The target is thiol peroxidase, an atypical 2-Cys peroxiredoxin from Burkholderiales.

Target sequence: MTRLTLKGTPVYTEGHLPVVGHEAPKFTLTGKDLVDVGLEQFGMQRKLLNIVPSLEMPTCAASLRRFNDHARQTPGTVVLSISHDLPFATQSRIDAAQLDRVVALSLFRSPHFARAYGVDIVSGPLKGLTARAVLVLDGHNRVLHAQLVREITDEPDYALAAAALTRSC

Starting nanobody, numbered sequentially along its chain: EVQLVESGGGLVQPGGSLTLSCAASGSISRDYDVAWYRQAPGKKRELVAGITSGGIQGYMDSVKGRFTISRDNAKNSVYLQMNSLRAEDTAVYYCAAFRGLIWYGPSYWGQGTLVTVSS

Modelled complex:
Amino acid sequence: MTRLTLKGTPVYTEGHLPVVGHEAPKFTLTGKDLVDVGLEQFGMQRKLLNIVPSLEMPTCAASLRRFNDHARQTPGTVVLSISHDLPFATQSRIDAAQLDRVVALSLFRSPHFARAYGVDIVSGPLKGLTARAVLVLDGHNRVLHAQLVREITDEPDYALAAAALTRSC
Amino acid sequence: EVQLVESGGGLVQPGGSLTLSCAASGSISRDYDVAWYRQAPGKKRELVAGITSGGIQGYMDSVKGRFTISRDNAKNSVYLQMNSLRAEDTAVYYCAAFRGLIWYGPSYWGQGTLVTVSS
Repeated sequence: MTRLTLKGTPVYTEGHLPVVGHEAPKFTLTGKDLVDVGLEQFGMQRKLLNIVPSLEMPTCAASLRRFNDHARQTPGTVVLSISHDLPFATQSRIDAAQLDRVVALSLFRSPHFARAYGVDIVSGPLKGLTARAVLVLDGHNRVLHAQLVREITDEPDYALAAAALTRSC
Repeated sequence: EVQLVESGGGLVQPGGSLTLSCAASGSISRDYDVAWYRQAPGKKRELVAGITSGGIQGYMDSVKGRFTISRDNAKNSVYLQMNSLRAEDTAVYYCAAFRGLIWYGPSYWGQGTLVTVSS
């Protein structure tokens, strides 16, 4: 178990965040129109995985804008926003904000993802949602950057994620 | 559907320069990012540089300051100017196009052009 906080109150997660240099765990999540979407379908693009409890939380929504802007500045990059929100609900938010580098993926029918990525909240009022994490994957789905956000209301380290988008092998 | 054709590869001495071209059969001026990848012998294909549909350029750390990517939307082409070439730049260079509205749809790839940096 990993100890995090929500506004200072202890929150525990199960699993382990993927390790830099290793291949990221495969997944199949649910995209818009309720279509199954596998990690492999993003090809040789670099992938920024923005894992959040819900985009309805304000700091999670703020991160999405920031990551979209980074991806716009880094060709060959896509942002995968991953949460238990339904994808067409989050897609409506993405469309309204014109976040053209973001793909909404839902965990609602993907029971293994949160543990495989070490983000499964098992205690407190957010139990059943994910912690906040940011991963950057290269074109071969190897992990270039991985951050588990220790205080769930904090923003991730945008500079480290951005640096990973341009880092050579 | 977009078809891409690379050209401009060849043999060049260390310290030399070469310009690669990527010509597209369909319009790539909207909704497409274009990136150059390379694959050296015995290595995996890696990202080198890219340019967004809006003209924003990006470079991997290994080529920053030596390579310049540009696009000419009127000619439906993308160029990679490679300066200060090193032996380590020897590879088959590929251009690829990524359609911004179809993130998990097909990427389009050229057939590649060989660049050899040798004395």

All structures and outcomes here are computed predictions, not measurements.

Q: What happens when the binder changes D to S at position 33 and Y to N at position 104?

A: The variant is predicted to be deleterious. In the starting design, D33 in CDR1 forms a salt bridge with target R101, while Y104 in CDR3 lies against target V37, Q41, F42 and V103. The substitutions remove a charge and an aromatic ring, but the variant cannot be placed reliably on the target, and neither loss can be singled out. The starting design remains the running best.

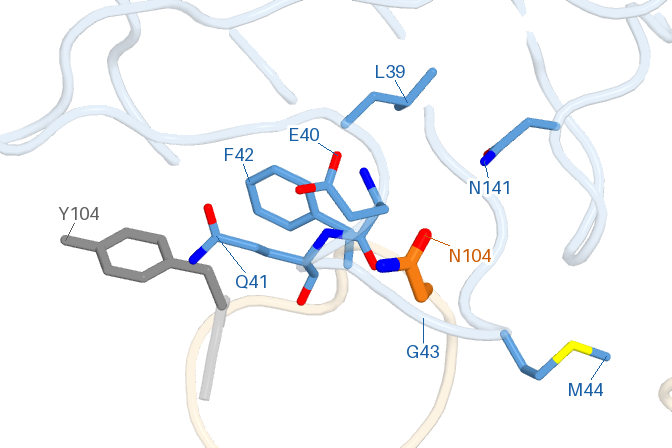
Y to N at position 104, overlaid on the earlier pose near target Q41 and F42, with the old side chain gray, the new one orange and target residues blue. In every panel, a dashed line is a polar contact in that particular model; some don't hold up in repeat predictions, and the text doesn't count them.

Q: What about G to M at position 50 with Y to L at position 104?

A: Predicted affinity is much lower, and the pair is dropped. Binder G50 in CDR2 only grazes target P75, and a methionine may not fit there. Leucine keeps position 104 hydrophobic but changes its shape. With no dependable binding pose, the cause stays uncertain.

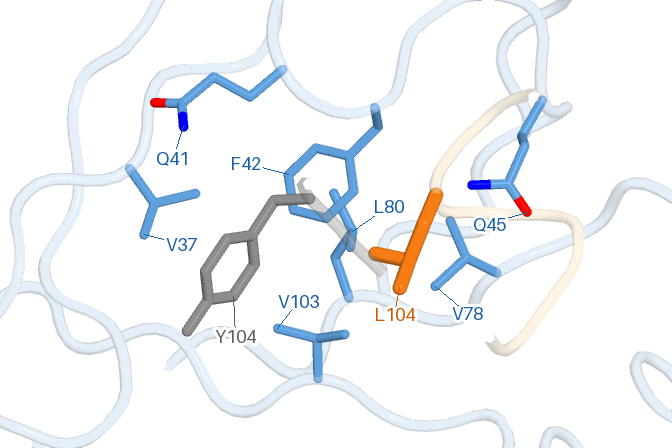
Y to L at position 104, overlaid on the earlier pose beside target V37, Q41, F42 and V103.

Q: How does the binder fare with G to I at position 100 and Y to G at position 104?

A: This pair is predicted to be beneficial and becomes the running best. Binder G104 gives up the tyrosine's packing, keeping only light contact with target Q41 and F42. Position 100 goes from brushing target D100 to brushing target R101, and framework L47 gains packing against target R46.

The local contacts do not explain the gain, though moving a flexible glycine along CDR3 may let the binder settle differently. The tyrosine, for all its contacts, is dispensable in this combination.

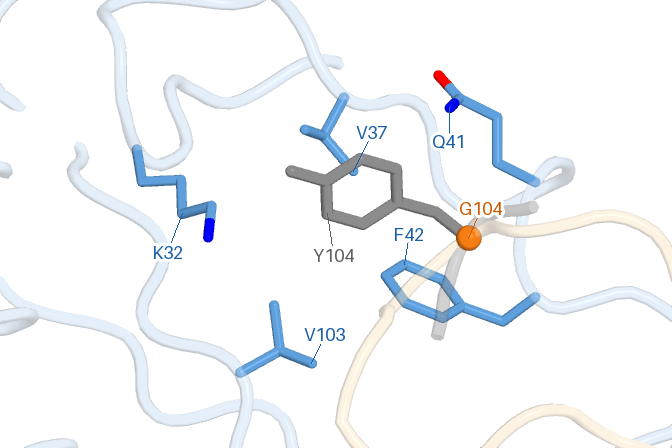
Y to G at position 104, with target V37, Q41, F42 and V103.

Q: What does D to S at position 33 do alone?

A: It is predicted to destabilize the complex severely, leaving no reliable pose. Serine is polar, but it is short and uncharged and cannot replace the salt bridge to target R101. As the only substitution, it shows that the binder's acidic side chain matters to the prediction. D33 stays.

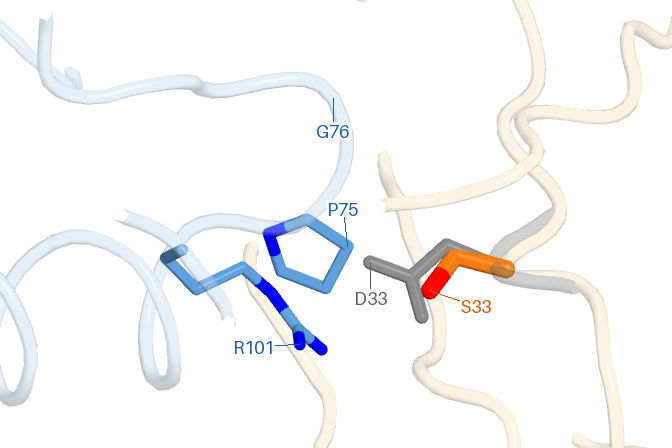
D to S at position 33, overlaid on the earlier pose near target P75, G76 and R101.

Q: And D to Y at position 33, together with I to L at position 56?

A: The variant is predicted to be strongly deleterious and is set aside. Tyrosine puts a bulky neutral ring where the binder's aspartate pairs with target R101. Leucine moves the branch point of a CDR2 side chain that rests on target Q73. The new contacts are unresolved, but the lost charge could be explanation enough.

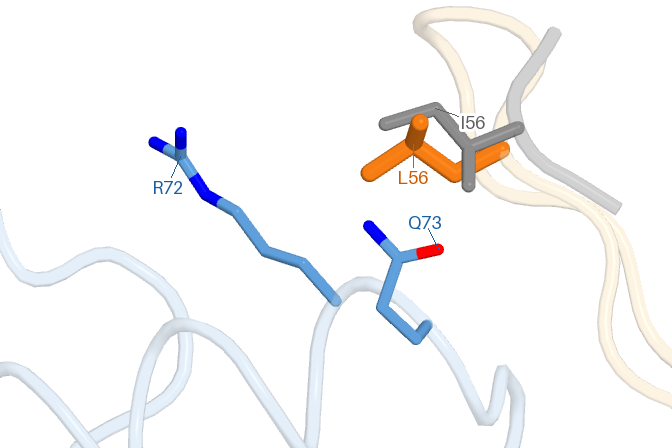
I to L at position 56, overlaid on the earlier pose beside target R72 and Q73.

Q: What comes of G to V at position 58 and F to W at position 98?

A: Predicted affinity falls sharply, so the running best stands. Binder G58 sits lightly against target Q73 and P75, and binder F98 packs against target Q45. Both substitutions add bulk at the interface. Crowding is plausible, although there is no trustworthy pose to confirm it.

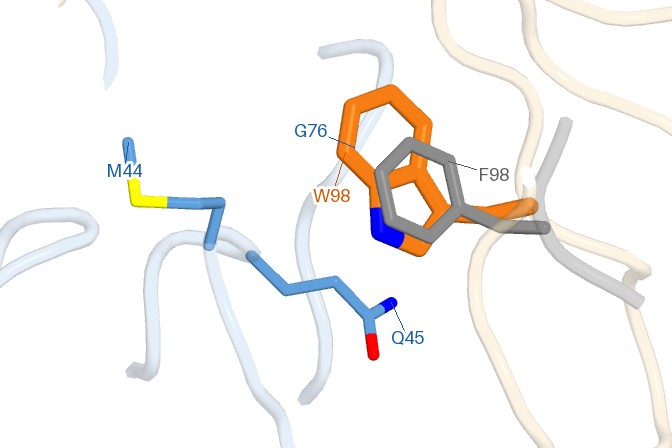
F to W at position 98, with target M44, Q45 and G76.

Q: What is the effect of D to K at position 33 plus V to M at position 34?

A: The pair is predicted to be highly destabilizing and is not kept. Lysine puts a positive charge opposite target R101, probably turning attraction into repulsion. Binder V34 has no consistent contact with the target, so any effect of the methionine may be indirect. How this variant would sit is unclear.

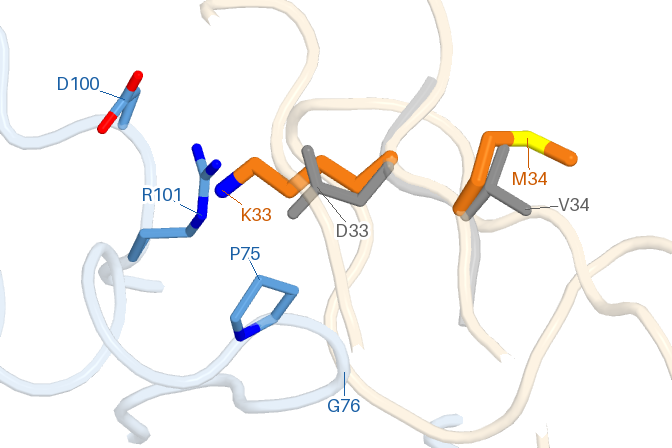
D to K at position 33 and V to M at position 34, overlaid on the earlier pose near target P75 and R101.

Q: How about D to E at position 33 with G to S at position 105?

A: Predicted affinity is higher, and both substitutions join the running best. Binder E33 keeps the salt bridge with target R101 and adds packing against target P75. Position 105 loses its faint contact with target Q41 and finds no regular partner.

Glutamate offers the same charge with an extra methylene, which seems to suit a site where an arginine lies near a proline. Still, the serine may contribute through loop shape.

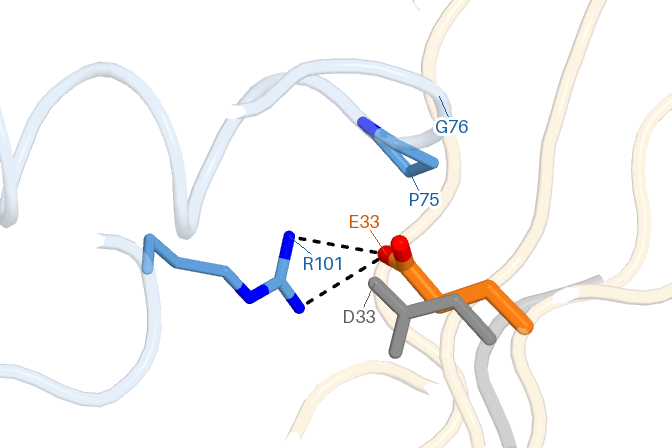
D to E at position 33, with target P75, G76 and R101.

Q: What follows from G to M at position 50 and F to M at position 98?

A: The variant is predicted to be severely deleterious and is discarded. Binder F98 lays its ring against target Q45 and G76, while binder G50 just reaches target P75. Both variants carrying M50 lack a credible pose, suggesting limited room there, but each has a second substitution that could be responsible.

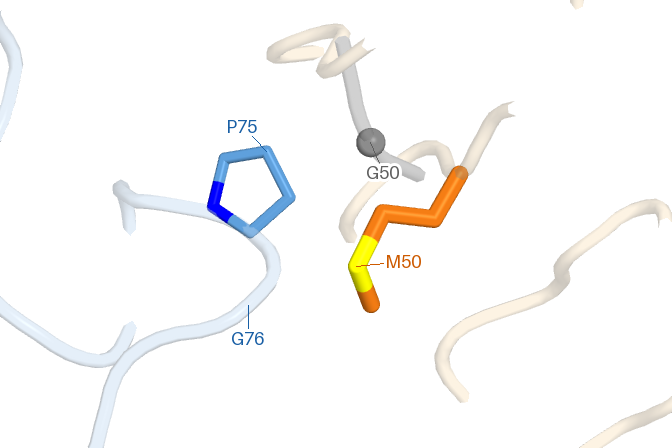
G to M at position 50, beside target P75 and G76.

Q: What do I to S at position 102 and S to T at position 107 do?

A: They are predicted to stabilize the complex and are carried forward. Neither CDR3 position holds a persistent contact with the target before or after, so contacts do not account for the result. Replacing a possibly exposed hydrophobic side chain, or shifting the loop's preferred shape, might help.

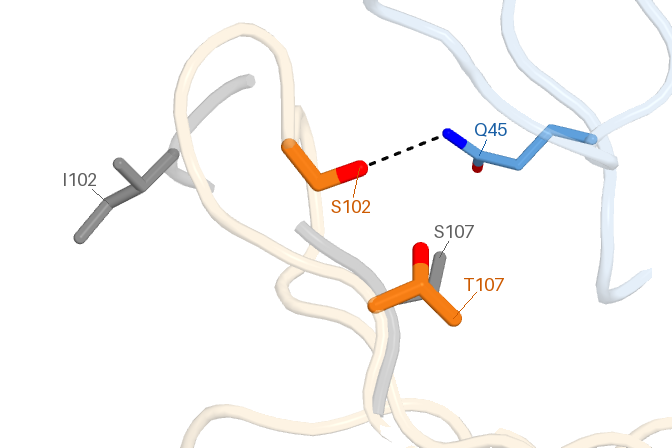
I to S at position 102 and S to T at position 107, with the old binder overlaid on the new pose near target Q45.

Q: How does the complex respond to G to F at position 58 and Y to T at position 59?

A: Predicted affinity is far lower, and neither is retained. Where glycine skims target Q73 and P75, binder F58 packs against target T74, P75 and T166. Position 59 stays in marginal contact with target T166. Binder L47 and M60 gain packing with target R46 and R167, respectively, but binder S62 loses its backbone hydrogen bond to target S168.

Extra contact need not mean a better fit. The new ring may displace the neighboring framework, or losing Y59 may remove support within the binder.

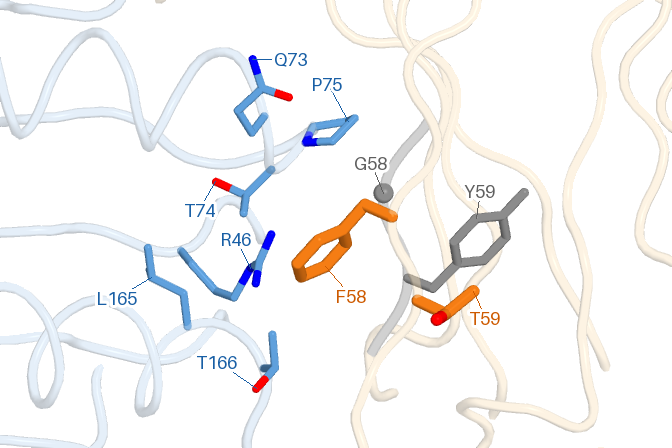
G to F at position 58 and Y to T at position 59, with target Q73, T74, P75 and T166.

Q: What happens with W to T at position 103?

A: The substitution is predicted to be roughly neutral, and the running best keeps W103. The tryptophan contacts target K32, V37, F42 and V103. Threonine retains all but K32 and adds a backbone hydrogen bond to target Q41, which may offset its smaller surface. A large ring appears optional here.

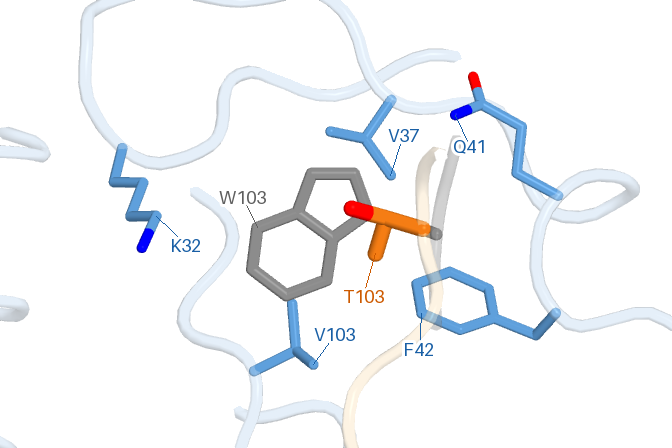
W to T at position 103, among target K32, V37, Q41, F42 and V103.

Q: What about I to L at position 51 and L to N at position 101?

A: The pair is predicted to destabilize the complex and is left behind. Position 51 grazes target P75 either way. Binder L101 packs against target D100 and R101, whereas asparagine hydrogen-bonds to the backbone of target D100 and contacts target V103. That bond may not repay the cost of stripping water from an amide, though an internal effect of binder L51 is also possible.

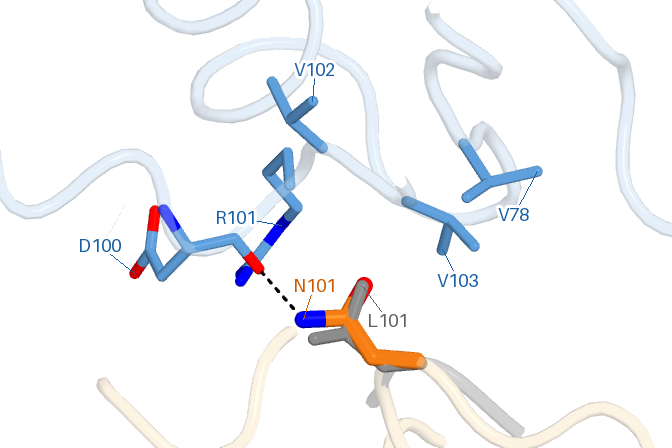
L to N at position 101, with target D100, R101 and V103.

Q: What does P to L at position 106 do?

A: It is predicted to be beneficial and enters the running best. Neither side chain engages the target consistently, but the surrounding contacts change. Binder I100 gains packing with target V78, binder S102 meets target K32, and binder S105 forms a backbone-to-backbone hydrogen bond with target Q41. Meanwhile, binder W103 lets go of target F42 and V103. Proline restricts the backbone, so replacing it probably allows CDR3 to adopt a better-fitting shape.

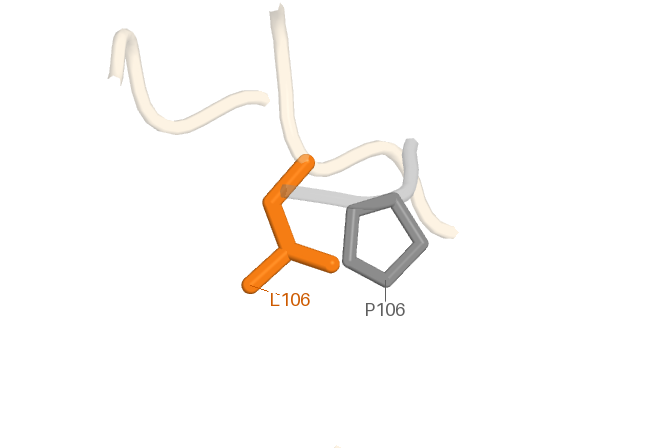
P to L at position 106, with the old binder overlaid on the new pose and no target residue near enough to draw.

Q: How does the binder fare with T to W at position 52 and G to F at position 104?

A: Predicted affinity drops steeply, and the running best is unchanged. Binder T52 packs against target P75, while tryptophan only skims target R72, P75 and R101. Binder F104 presses on target Q41, which glycine merely brushes. Elsewhere, binder I56 loses its packing with target Q73, and binder W103 trades its backbone hydrogen bond to target Q41 for contact with target V35. Either ring, or both, may push the loops out of place.

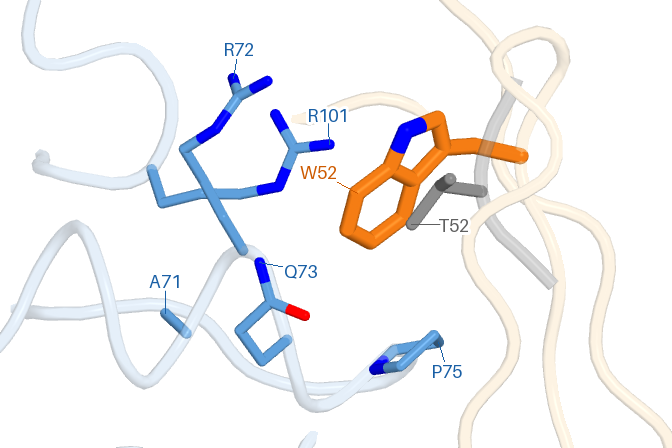
T to W at position 52, with target R72, Q73, P75 and R101.

The best design overall, with a predicted affinity far higher than the start and a confidently modelled interface, is: EVQLVESGGGLVQPGGSLTLSCAASGSISRDYEVAWYRQAPGKKRELVAGITSGGIQGYMDSVKGRFTISRDNAKNSVYLQMNSLRAEDTAVYYCAAFRILSWGSLTYWGQGTLVTVSS

It carries D to E at position 33, G to I at 100, I to S at 102, Y to G at 104, G to S at 105, P to L at 106 and S to T at 107.

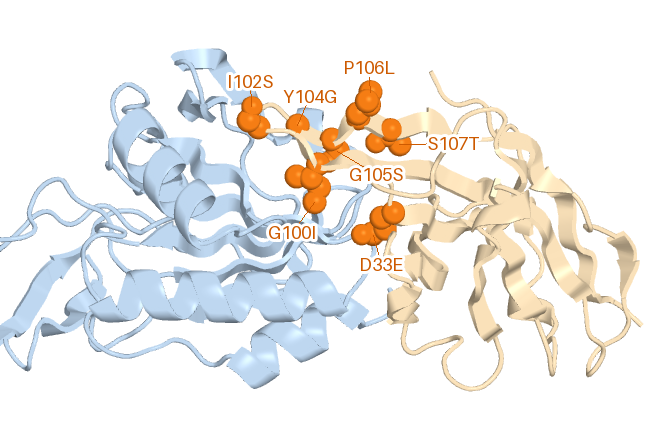
The final complex, with the target pale blue, the binder pale orange and side chains that differ from the start as orange spheres.

So what does this target want? The predictions most clearly favor an acidic side chain at binder position 33, facing target R101. In the final design, glutamate also packs against target P75 and hydrogen-bonds to the backbone of target G76.

In CDR3, they favor hydrophobic side chains at 98 and 100, against target Q45 and the V78/R101 patch, and probably at 101. They also favor a loop whose backbone reaches target Q41 from positions 103 and 105. The best version has small residues at 102, 104 and 105 and leucine instead of proline at 106, though only the leucine is tested alone.

The rest of the modelled interface rests on CDR2 and the framework. Binder T52 and I56 offer modestly sized side chains to target P75 and Q73. The binder's aromatic Y37 and W109 meet target M44, its K44 and R45 meet target H140, and its residues 60 to 62 engage target T166 and S168. These framework contacts persist but are never tested by substitution.

The predictions argue against removing or reversing the charge at binder position 33. More tentatively, since the evidence comes from paired substitutions, they disfavor added bulk at 50, 52 and 58 around target P75, and replacing the binder's F98.